# Redesigning a nanobody against a Listeriaceae serine aminopeptidase

The target is a serine aminopeptidase S33 domain-containing protein from Listeriaceae: MERVTFKNEAGLSLVGHFYAAPSKSIVIMTHGFLSNKSSSGRFDSFALKLQQNGYNVLTYDCGGYGESDDTAIHFDKQVTDLQAAKQFSQSLGMERFAYWGHSLGGRLSLACYQDDIDTMVLTGPVTGAIFYQHVDYFSQEQITQCECNGSMIFYVDDPWRSEIVLDKQMLTDFDTMDQQATLAGVHCPVLIIHGTKGALEQELAQITKQGLNLFPEGSKLIELDGADHGFMEQLDEIETLGLHWLHQQFALQ

The starting binder is a nanobody (VHH): QVQLVESGGGLVQAGGSLRLSCAASGSNFRRYEIGWYRQAPGKQRDFLAVISNRGSAQYADSVKGRFTISRDNAKNTAYLQMNSLKVEDTAVYYCAAESGLPDSKYYWGQGTQVTVSS

Folding the sequences together gives this model.
Amino acid sequence: MERVTFKNEAGLSLVGHFYAAPSKSIVIMTHGFLSNKSSSGRFDSFALKLQQNGYNVLTYDCGGYGESDDTAIHFDKQVTDLQAAKQFSQSLGMERFAYWGHSLGGRLSLACYQDDIDTMVLTGPVTGAIFYQHVDYFSQEQITQCECNGSMIFYVDDPWRSEIVLDKQMLTDFDTMDQQATLAGVHCPVLIIHGTKGALEQELAQITKQGLNLFPEGSKLIELDGADHGFMEQLDEIETLGLHWLHQQFALQ
Amino acid sequence: QVQLVESGGGLVQAGGSLRLSCAASGSNFRRYEIGWYRQAPGKQRDFLAVISNRGSAQYADSVKGRFTISRDNAKNTAYLQMNSLKVEDTAVYYCAAESGLPDSKYYWGQGTQVTVSS
């Protein structure tokens, strides 16, 4: 694993971890909301396993997260970050591309589909609009700051930063996703893995089921009994399922 | 960013009841989903119950009808009411918090011992 840096479209320095393998095939891993390139250790485990099986892996911090330069986050900025990660992978000599996304990173993967993305593996993905009542998730002080200043501070226990700044646009990004338009643009097979435990994951799974017929031919939904949105008790199972899928849809030559 | 402390464990006779508490500090409690788990010596950790930030509850089949999870957001506390206790309920009981937002972190309490005697 090598620490790397690259620029996004806005000129921000993004930090990633590159897991080199002898092939020219790469899996680009995109973290979720209020997270980082480790994805609470999930991506550290997955990236090592995929590297040992001949796939290059890039994990990266979006702008405003982890070790990357500061910015107020919202969805459209993170789209440009994944685009920059793919361009950086091309500059490393990569020729074939797959996406791996967790949670909001799954939505980013779907939104950033291009004709040269051969497949995706998505865990607990956001695949359609999800409504949050903001008073259930943010303090009145945070909501007031957002109304007055256009952004709010969310405190995290990340080793590289203690704060993530949310643009007020981020608050509406979740409930304005157009599922049909997003999925109509995707033309590669997608493996979707959902858990069955906890209100968040159950809602995300239900949203995926409502739109399942919109996914491209060859796509598959797997539900892991007893898994929640973190999947922390099922990492080995996800690695096995993901590798099997990549060997079928993203075979090394 | 949240710290959890369990309390209310102890020794109880079979058929009795016990109420566990999970007190949270450090950040906005009401955004977290709170779960209860247990682990007996030499066994895997078992899921028992989870309560969403809005109060919706889900239970493992092994405890449904005997255990009730609840929360009091004003007191930053979640509860597990355990009725009709059996010797096989003897374990260390843990609470856990998940953000309820698309984030991946679990925060665990230190655990509290429950011992059910015949």
């Amino acid at each position: 694993m090598e620490r790397v840096t690259f620029k996004n479209e806005a000129g921000l320095s993004l930090v990633g971890h590159f897991y080199a393998a002898p092939s020219k095939s790469i899996v680009i891993m995109t973290h979720g909301f209020l997270s980082n390139k480790s994805s609470s250790g999930r991506f550290d485990s997955f990236a090592l396993k995929l590297q040992q099986n001949g796939y290059n892996v890039l994990t990266y911090d979006c702008g405003g997260y982890g070790e990357s330069d500061d910015t107020a986050i919202h969805f459209d900025k993170q789209v440009t970050d994944l685009q920059a990660a793919k361009q950086f992978s091309q500059s490393l000599g990569m020729e074939r591309f797959a996406y791996w996304g967790h949670s909001l990173g799954g939505r980013l993967s779907l939104a950033c589909y291009q004709d040269d993305i051969d497949t995706m593996v998505l865990t607990g993905p956001v695949t359609g609009a999800i409504f949050y009542q903001h008073v259930d998730y943010f303090s009145q002080e945070q909501i007031t700051q957002c109304e007055c200043n256009g952004s709010m501070i969310f405190y995290v226990d990340d080793p590289w930063r203690s704060e993530i700044v949310l643009d007020k646009q981020m608050l509406t990004d979740f409930d304005t996703m157009d599922q049909q338009a997003t999925l109509a643009g995707v033309h590669c097979p997608v493996l979707i893995i959902h858990g069955t435990k906890g209100a968040l994951e159950q809602e995300l799974a239900q949203i995926t089921k409502q739109g399942l017929n919109l996914f491209p031919e060859g796509s598959k939904l797997i539900e892991l009994d007893g898994a929640d949105h973190g999947f922390m008790e099922q990492l080995d199972e996800i690695e096995t399922l993901g590798l099997h899928w990549l060997h079928q849809q993203f075979a090394l030559q | 960013q949240v710290q959890l402390v369990e309390s209310g464990g102890g020794l109880v006779q079979a058929g009795g009841s016990l109420r566990l508490s999970c007190a949270a500090s450090g950040s906005n409690f009401r955004r977290y989903e709170i779960g209860w788990y247990r682990q007996a010596p030499g066994k895997q950790r078992d899921f028992l119950a989870v309560i969403s930030n809005r109060g919706s509850a889900q239970y493992a089949d092994s405890v449904k009808g005997r255990f009730t999870i609840s929360r009091d957001n004003a007191k930053n506390t979640a509860y597990l009411q355990m009725n009709s206790l059996k010797v096989e309920d003897t374990a260390v009981y843990y609470c856990a918090a998940e953000s309820g937002l698309p984030d991946s972190k679990y925060y665990w309490g230190q655990g509290t011992q429950v011992t059910v005697s015949s």

The nanobody's CDR1 lies against target Tyr137 and Phe154 and the backbone of Ala199 and Leu200. CDR2 meets target Asp136 and the stretch from Lys197 to Gln202, while CDR3 reaches an aromatic patch around target Phe33 and the charged Arg42, Asp157 and Asp228.

All structures and outcomes here are computed, and none has been measured. Numbering runs sequentially along each chain, not by an antibody scheme. Changes are always in the binder, and the starting nanobody is the first lead.

## E33L/L101V

Binder Glu33 in CDR1 hydrogen-bonds to the backbone of target Ala199 and Leu200. Leu101 in CDR3 packs against target Phe33, Tyr137 and Phe154. Can leucine and valine take their places?

Result: Predicted binding is sharply reduced, and the model cannot place the nanobody reliably. Leucine cannot make glutamate's side-chain hydrogen bonds, and valine may fall short of the aromatic patch. Either could be responsible.

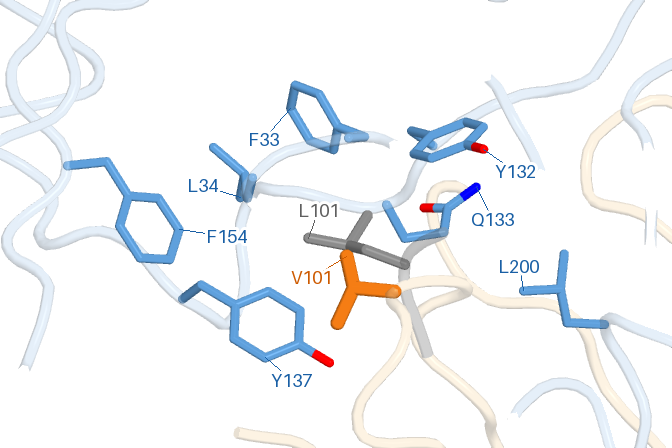
L101V near target Phe33, Tyr137 and Phe154, with the old side chain gray, the new one orange and the target's residues blue. In every panel, a dashed line is a polar contact in that particular model; the text goes by what most predictions agree on, which may be fewer bonds.

## N53S/L101F

Binder Asn53 in CDR2 hydrogen-bonds to the backbone of target Asp136. What happens if it shortens to serine while Leu101, on the aromatic patch, becomes phenylalanine?

Result: The design is far less likely to bind, by the model, and has no dependable pose. Serine may not reach the backbone, or a rigid ring may fit the patch less well than leucine.

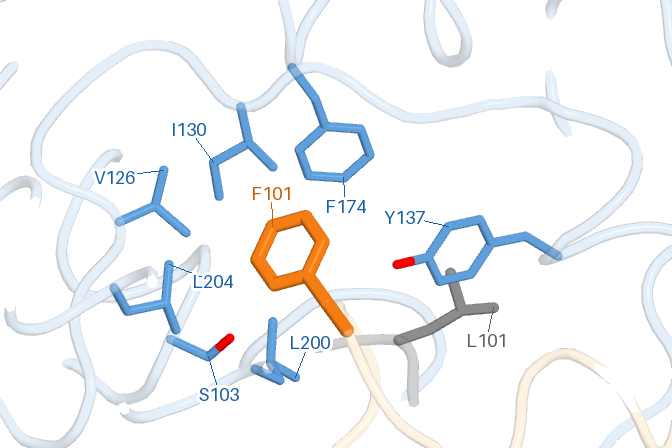
L101F with target Tyr137, Phe174 and Leu200.

## R30Y/G100P/S104H

Binder Arg30 grazes target Val135 and Asp136, Gly100 brushes Tyr132, Tyr137 and Leu200, and Ser104 hydrogen-bonds to Arg42. How do three ring-bearing replacements fare?

Result: Predicted affinity decreases steeply, with no convincing complex. Proline could distort CDR3, histidine could crowd it, and tyrosine removes a positive charge near target Asp136. Their effects cannot be separated.

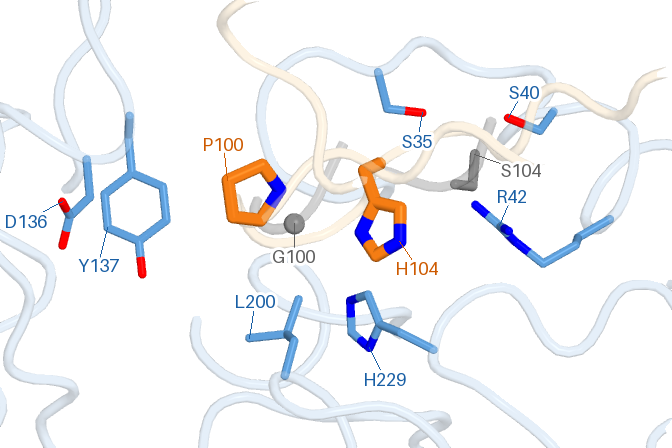
S104H and G100P with target Ser40, Arg42, Tyr137 and Leu200.

## S52E

Binder Ser52 in CDR2 makes only glancing contact with target Ala199. Does glutamate suit this spot?

Result: The change is predicted to be severely damaging, and the binding mode becomes uncertain. A lightly touching residue may still have little room, and a longer, charged side chain could be hard to accommodate here.

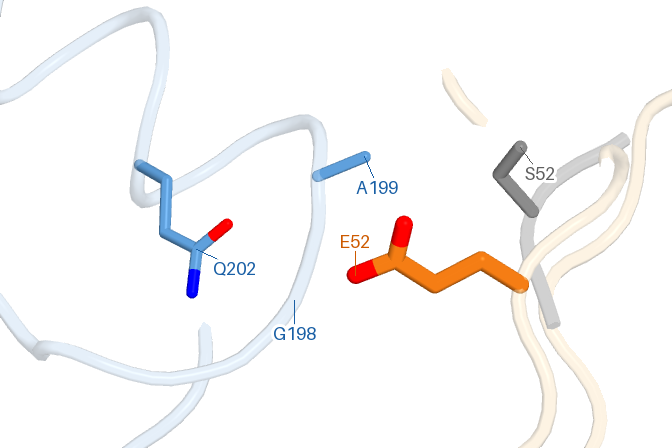
S52E beside target Gly198, Ala199 and Gln202.

## Q58A/Y107N

Binder Gln58 in CDR2 rests on target Lys197 and hydrogen-bonds to Gln202 and the Gly198 backbone. Tyr107 in CDR3 skims target Asp157. What follows when both get smaller?

Result: Predicted binding is reduced, leaving no trustworthy pose. Losing glutamine's hydrogen bonds is a plausible cause, though Y107N may contribute.

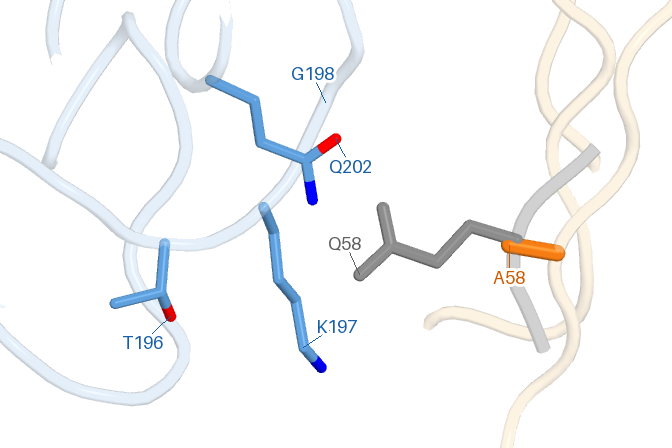
Q58A with target Thr196, Lys197, Gly198 and Gln202.

## Y106S

Binder Tyr106 in CDR3 both packs against and hydrogen-bonds to target Asp228. Can serine, which also carries a hydroxyl, do that job?

Result: The swap is predicted to diminish binding, and the model settles on no clear arrangement. Serine's hydroxyl probably sits too close to its own backbone to reach the aspartate.

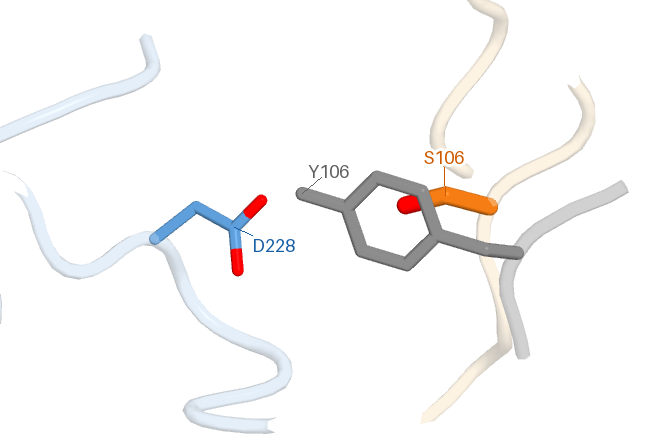
Y106S next to target Asp228.

## R30N

Binder Arg30 in CDR1 only brushes target Val135 and Asp136. What does neutral asparagine do on its own?

Result: This design is less likely to bind, by the model, and its placement is unresolved. So slight a contact hardly explains the loss, but attraction to target Asp136 may matter. Tyrosine removed that charge too.

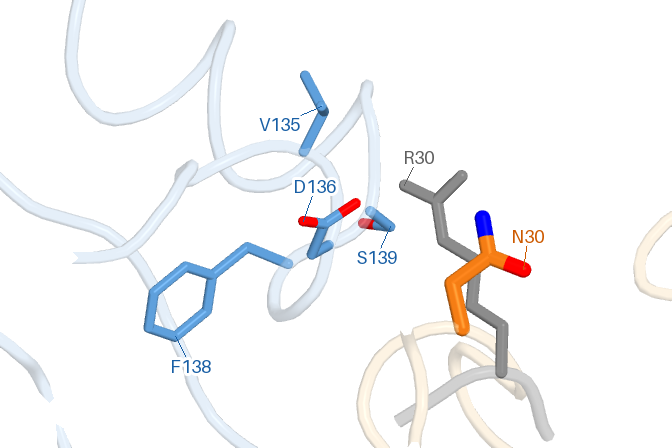
R30N near target Val135, Asp136, Phe138 and Ser139.

## D103E/S104K

In CDR3, binder Asp103 lightly touches target Phe33 and His229, and Ser104 hydrogen-bonds to Arg42. How does the loop take longer side chains at both positions?

Result: Predicted affinity decreases greatly, and no reliable pose emerges. Lysine may be repelled by target Arg42, or the added bulk may crowd the loop, as histidine might have at 104.

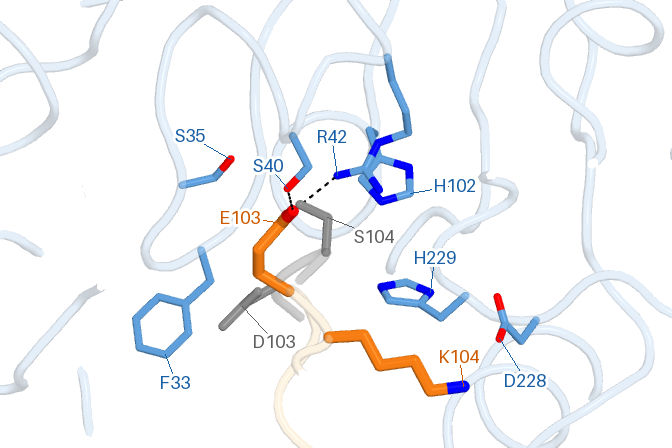
D103E and S104K with target Phe33, Ser40, Arg42 and His229.

## P102G

Binder Pro102 in CDR3 packs against target Phe33 and Phe174 and shares a backbone hydrogen bond with Phe33. What if this rigid residue becomes flexible glycine?

Result: Predicted binding is greatly improved, and this design becomes the current lead. Gly102 merely grazes target Phe33 and His229, so the gain appears to be indirect. Binder Asn28 now meets target Phe154 and the Tyr155 backbone, and Arg54 packs on target Asp136, although Arg31 loses its packing on Tyr137. Glycine may let CDR3 relax so that the whole nanobody seats differently.

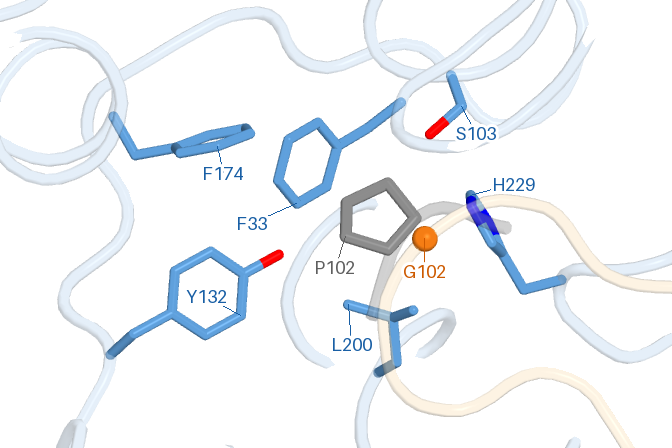
P102G with target Phe33, Phe174 and His229.

## N28I/G100T/S104G

In the current lead, binder Asn28 in CDR1 packs on target Phe154 and hydrogen-bonds to the Tyr155 backbone. Gly100 skims target Tyr137 and Leu200, and the Ser104 backbone bonds to target Ser40. How do isoleucine, threonine and glycine compare?

Result: The trio is predicted to boost binding and is carried forward. Ile28 lies against target Phe138 and Ser139, Thr100 packs on Leu200, and Gly104 just touches His229 and Gly230. Binder Arg30 gains a salt bridge to target Asp136 and Arg31 returns to Tyr137, while Asn53, Arg54 and Ser99 lose some packing. The new hydrophobic contacts may help, but no single change can claim the credit.

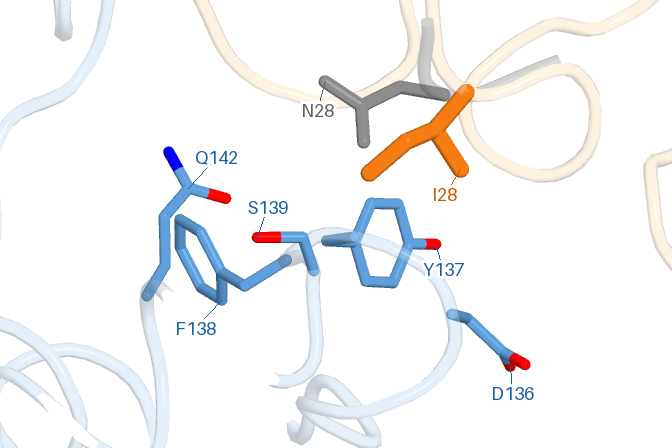
N28I near target Phe138 and Ser139, with the old binder laid onto the new pose.

## L101M/K105N

Binder Leu101 now nestles among target Phe33, Leu34, Tyr137, Phe138 and Phe154, and Lys105 forms a salt bridge with Asp157. Can methionine and asparagine stand in?

Result: Predicted affinity decreases, so the current lead stays. Met101 misses target Leu34 and Phe154, and Asn105 trades the salt bridge for a hydrogen bond to Ser40. Binder Thr100 also slips off target Leu200. These losses probably outweigh a new bond from binder Arg31 to target Gln142.

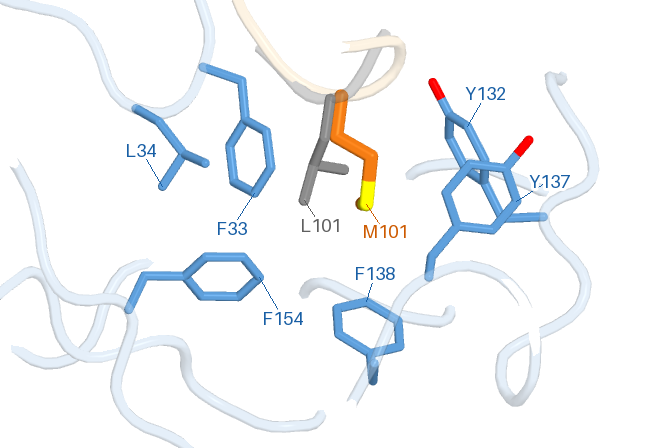
L101M among target Phe33, Leu34, Tyr137, Phe138 and Phe154.

## R54Y/T100K/G104H

Binder Arg54 in CDR2 sits loosely by target Gln133 and Asp136, Thr100 packs on Leu200, and Gly104 brushes His229 and Gly230. What do tyrosine, lysine and histidine bring?

Result: The combination is predicted to be highly damaging and is dropped. Each newcomer finds the target: Tyr54 bonds to Asp136, Lys100 packs on Tyr137 and Leu200, and His104 packs on His229. However, binder Glu98 loses its hold on target Asp228 and His229, and Asp103 stops packing on Arg42. The extra bulk may push CDR3 out of position.

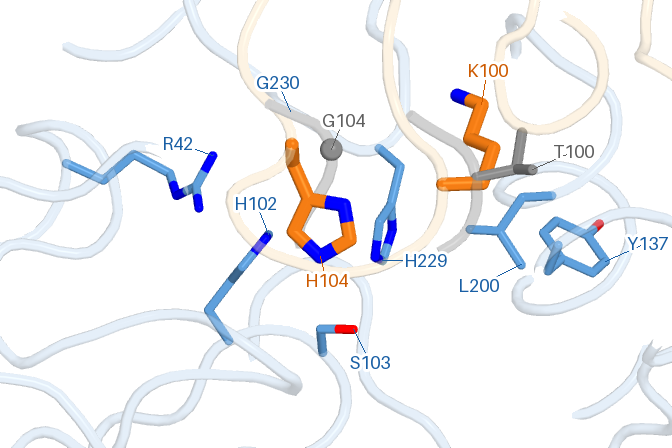
T100K and G104H with target Arg42, Tyr137, Leu200 and His229.

## S56K

Binder Ser56 in CDR2 has no consistent contact with the target. Does a long, positive side chain make a difference?

Result: Predicted binding is essentially unchanged, and the current lead keeps its serine. Lys56 only grazes target Gln202, and binder Arg54 gains a salt bridge to target Asp136 without evident benefit. Position 56 probably lies too far out to matter much.

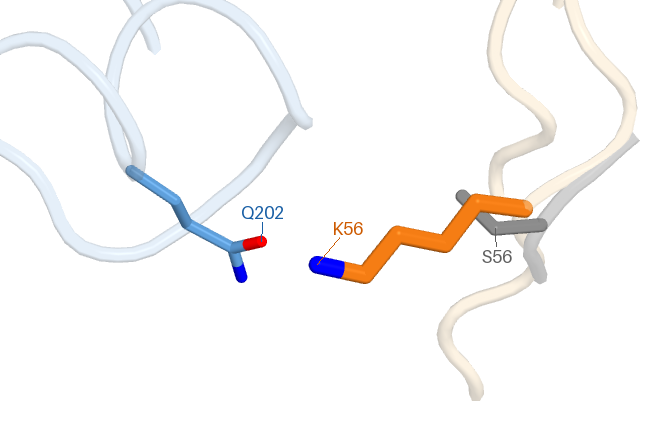
S56K near target Gln202.

## S99D/Y106H

Binder Ser99 in CDR3 makes no lasting target contact, while Tyr106 packs on and hydrogen-bonds to target Asp228. What do aspartate and histidine do here?

Result: The pair is predicted to be advantageous and takes the lead. His106 keeps the hydrogen bond without the packing, suggesting a reach that serine lacked. Asp99 still has no regular partner on the target, so any effect is probably indirect. Binder Leu101 adds packing on target Tyr132 and Arg54 forms a salt bridge with Asp136, while Arg31 loses a bond to the Tyr137 backbone. Which change helps remains unclear.

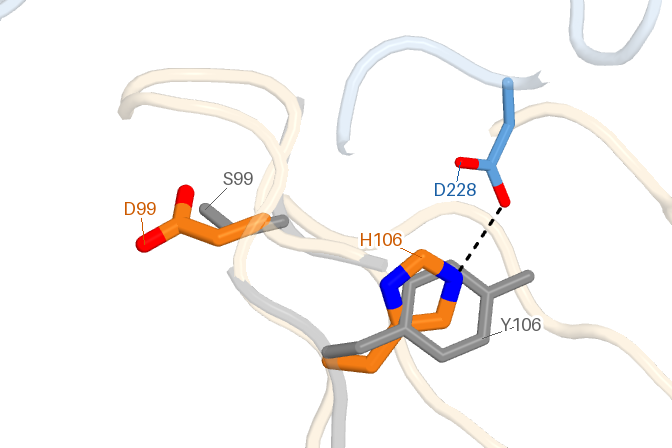
Y106H and S99D, shown with target Asp228.

## The final design

The best design overall carries N28I/S99D/G100T/P102G/S104G/Y106H. Its predicted binding is far better than the start's, and its interface is modelled with confidence.

Its sequence is: QVQLVESGGGLVQAGGSLRLSCAASGSIFRRYEIGWYRQAPGKQRDFLAVISNRGSAQYADSVKGRFTISRDNAKNTAYLQMNSLKVEDTAVYYCAAEDTLGDGKHYWGQGTQVTVSS

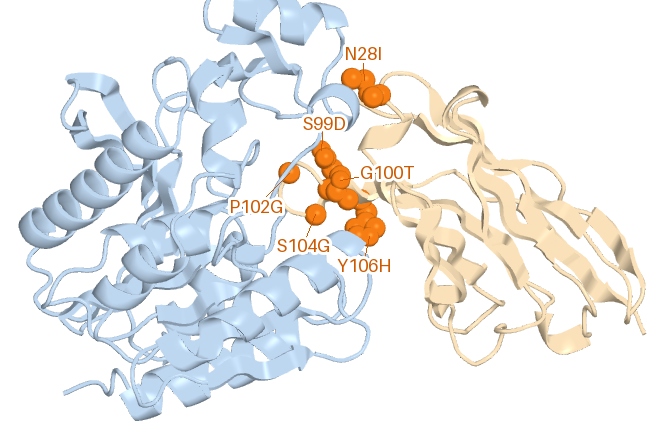
The final complex, with the target pale blue, the binder pale orange and the changed side chains as orange spheres.

## What this target wants

The predictions favor a hydrophobic anchor on a flexible CDR3. Binder Leu101 sits among target Phe33, Leu34, Tyr132, Tyr137, Phe138 and Phe154. Designs with valine, phenylalanine or methionine there all fared worse, though each carried another change. Glycine at 102 gives the clearest single gain. Ile28 against target Phe138, Thr100 against Leu200 and Gly104 are favored as a group.

Around that anchor, the modelled interface pairs opposite charges: binder Arg30 and Arg54 with target Asp136, Asp103 with Arg42, and Lys105 with Asp157. Binder Glu33 and Gln58 hydrogen-bond along the target stretch from Thr196 to Gln202. Position 106 appears to need a hydrogen-bond donor long enough to reach target Asp228, such as histidine or tyrosine.

The predictions argue against glutamate at binder position 52, asparagine at 30, serine at 106 and proline at 102. Less directly, they also disfavor bulky side chains at 104 and proline or lysine at 100.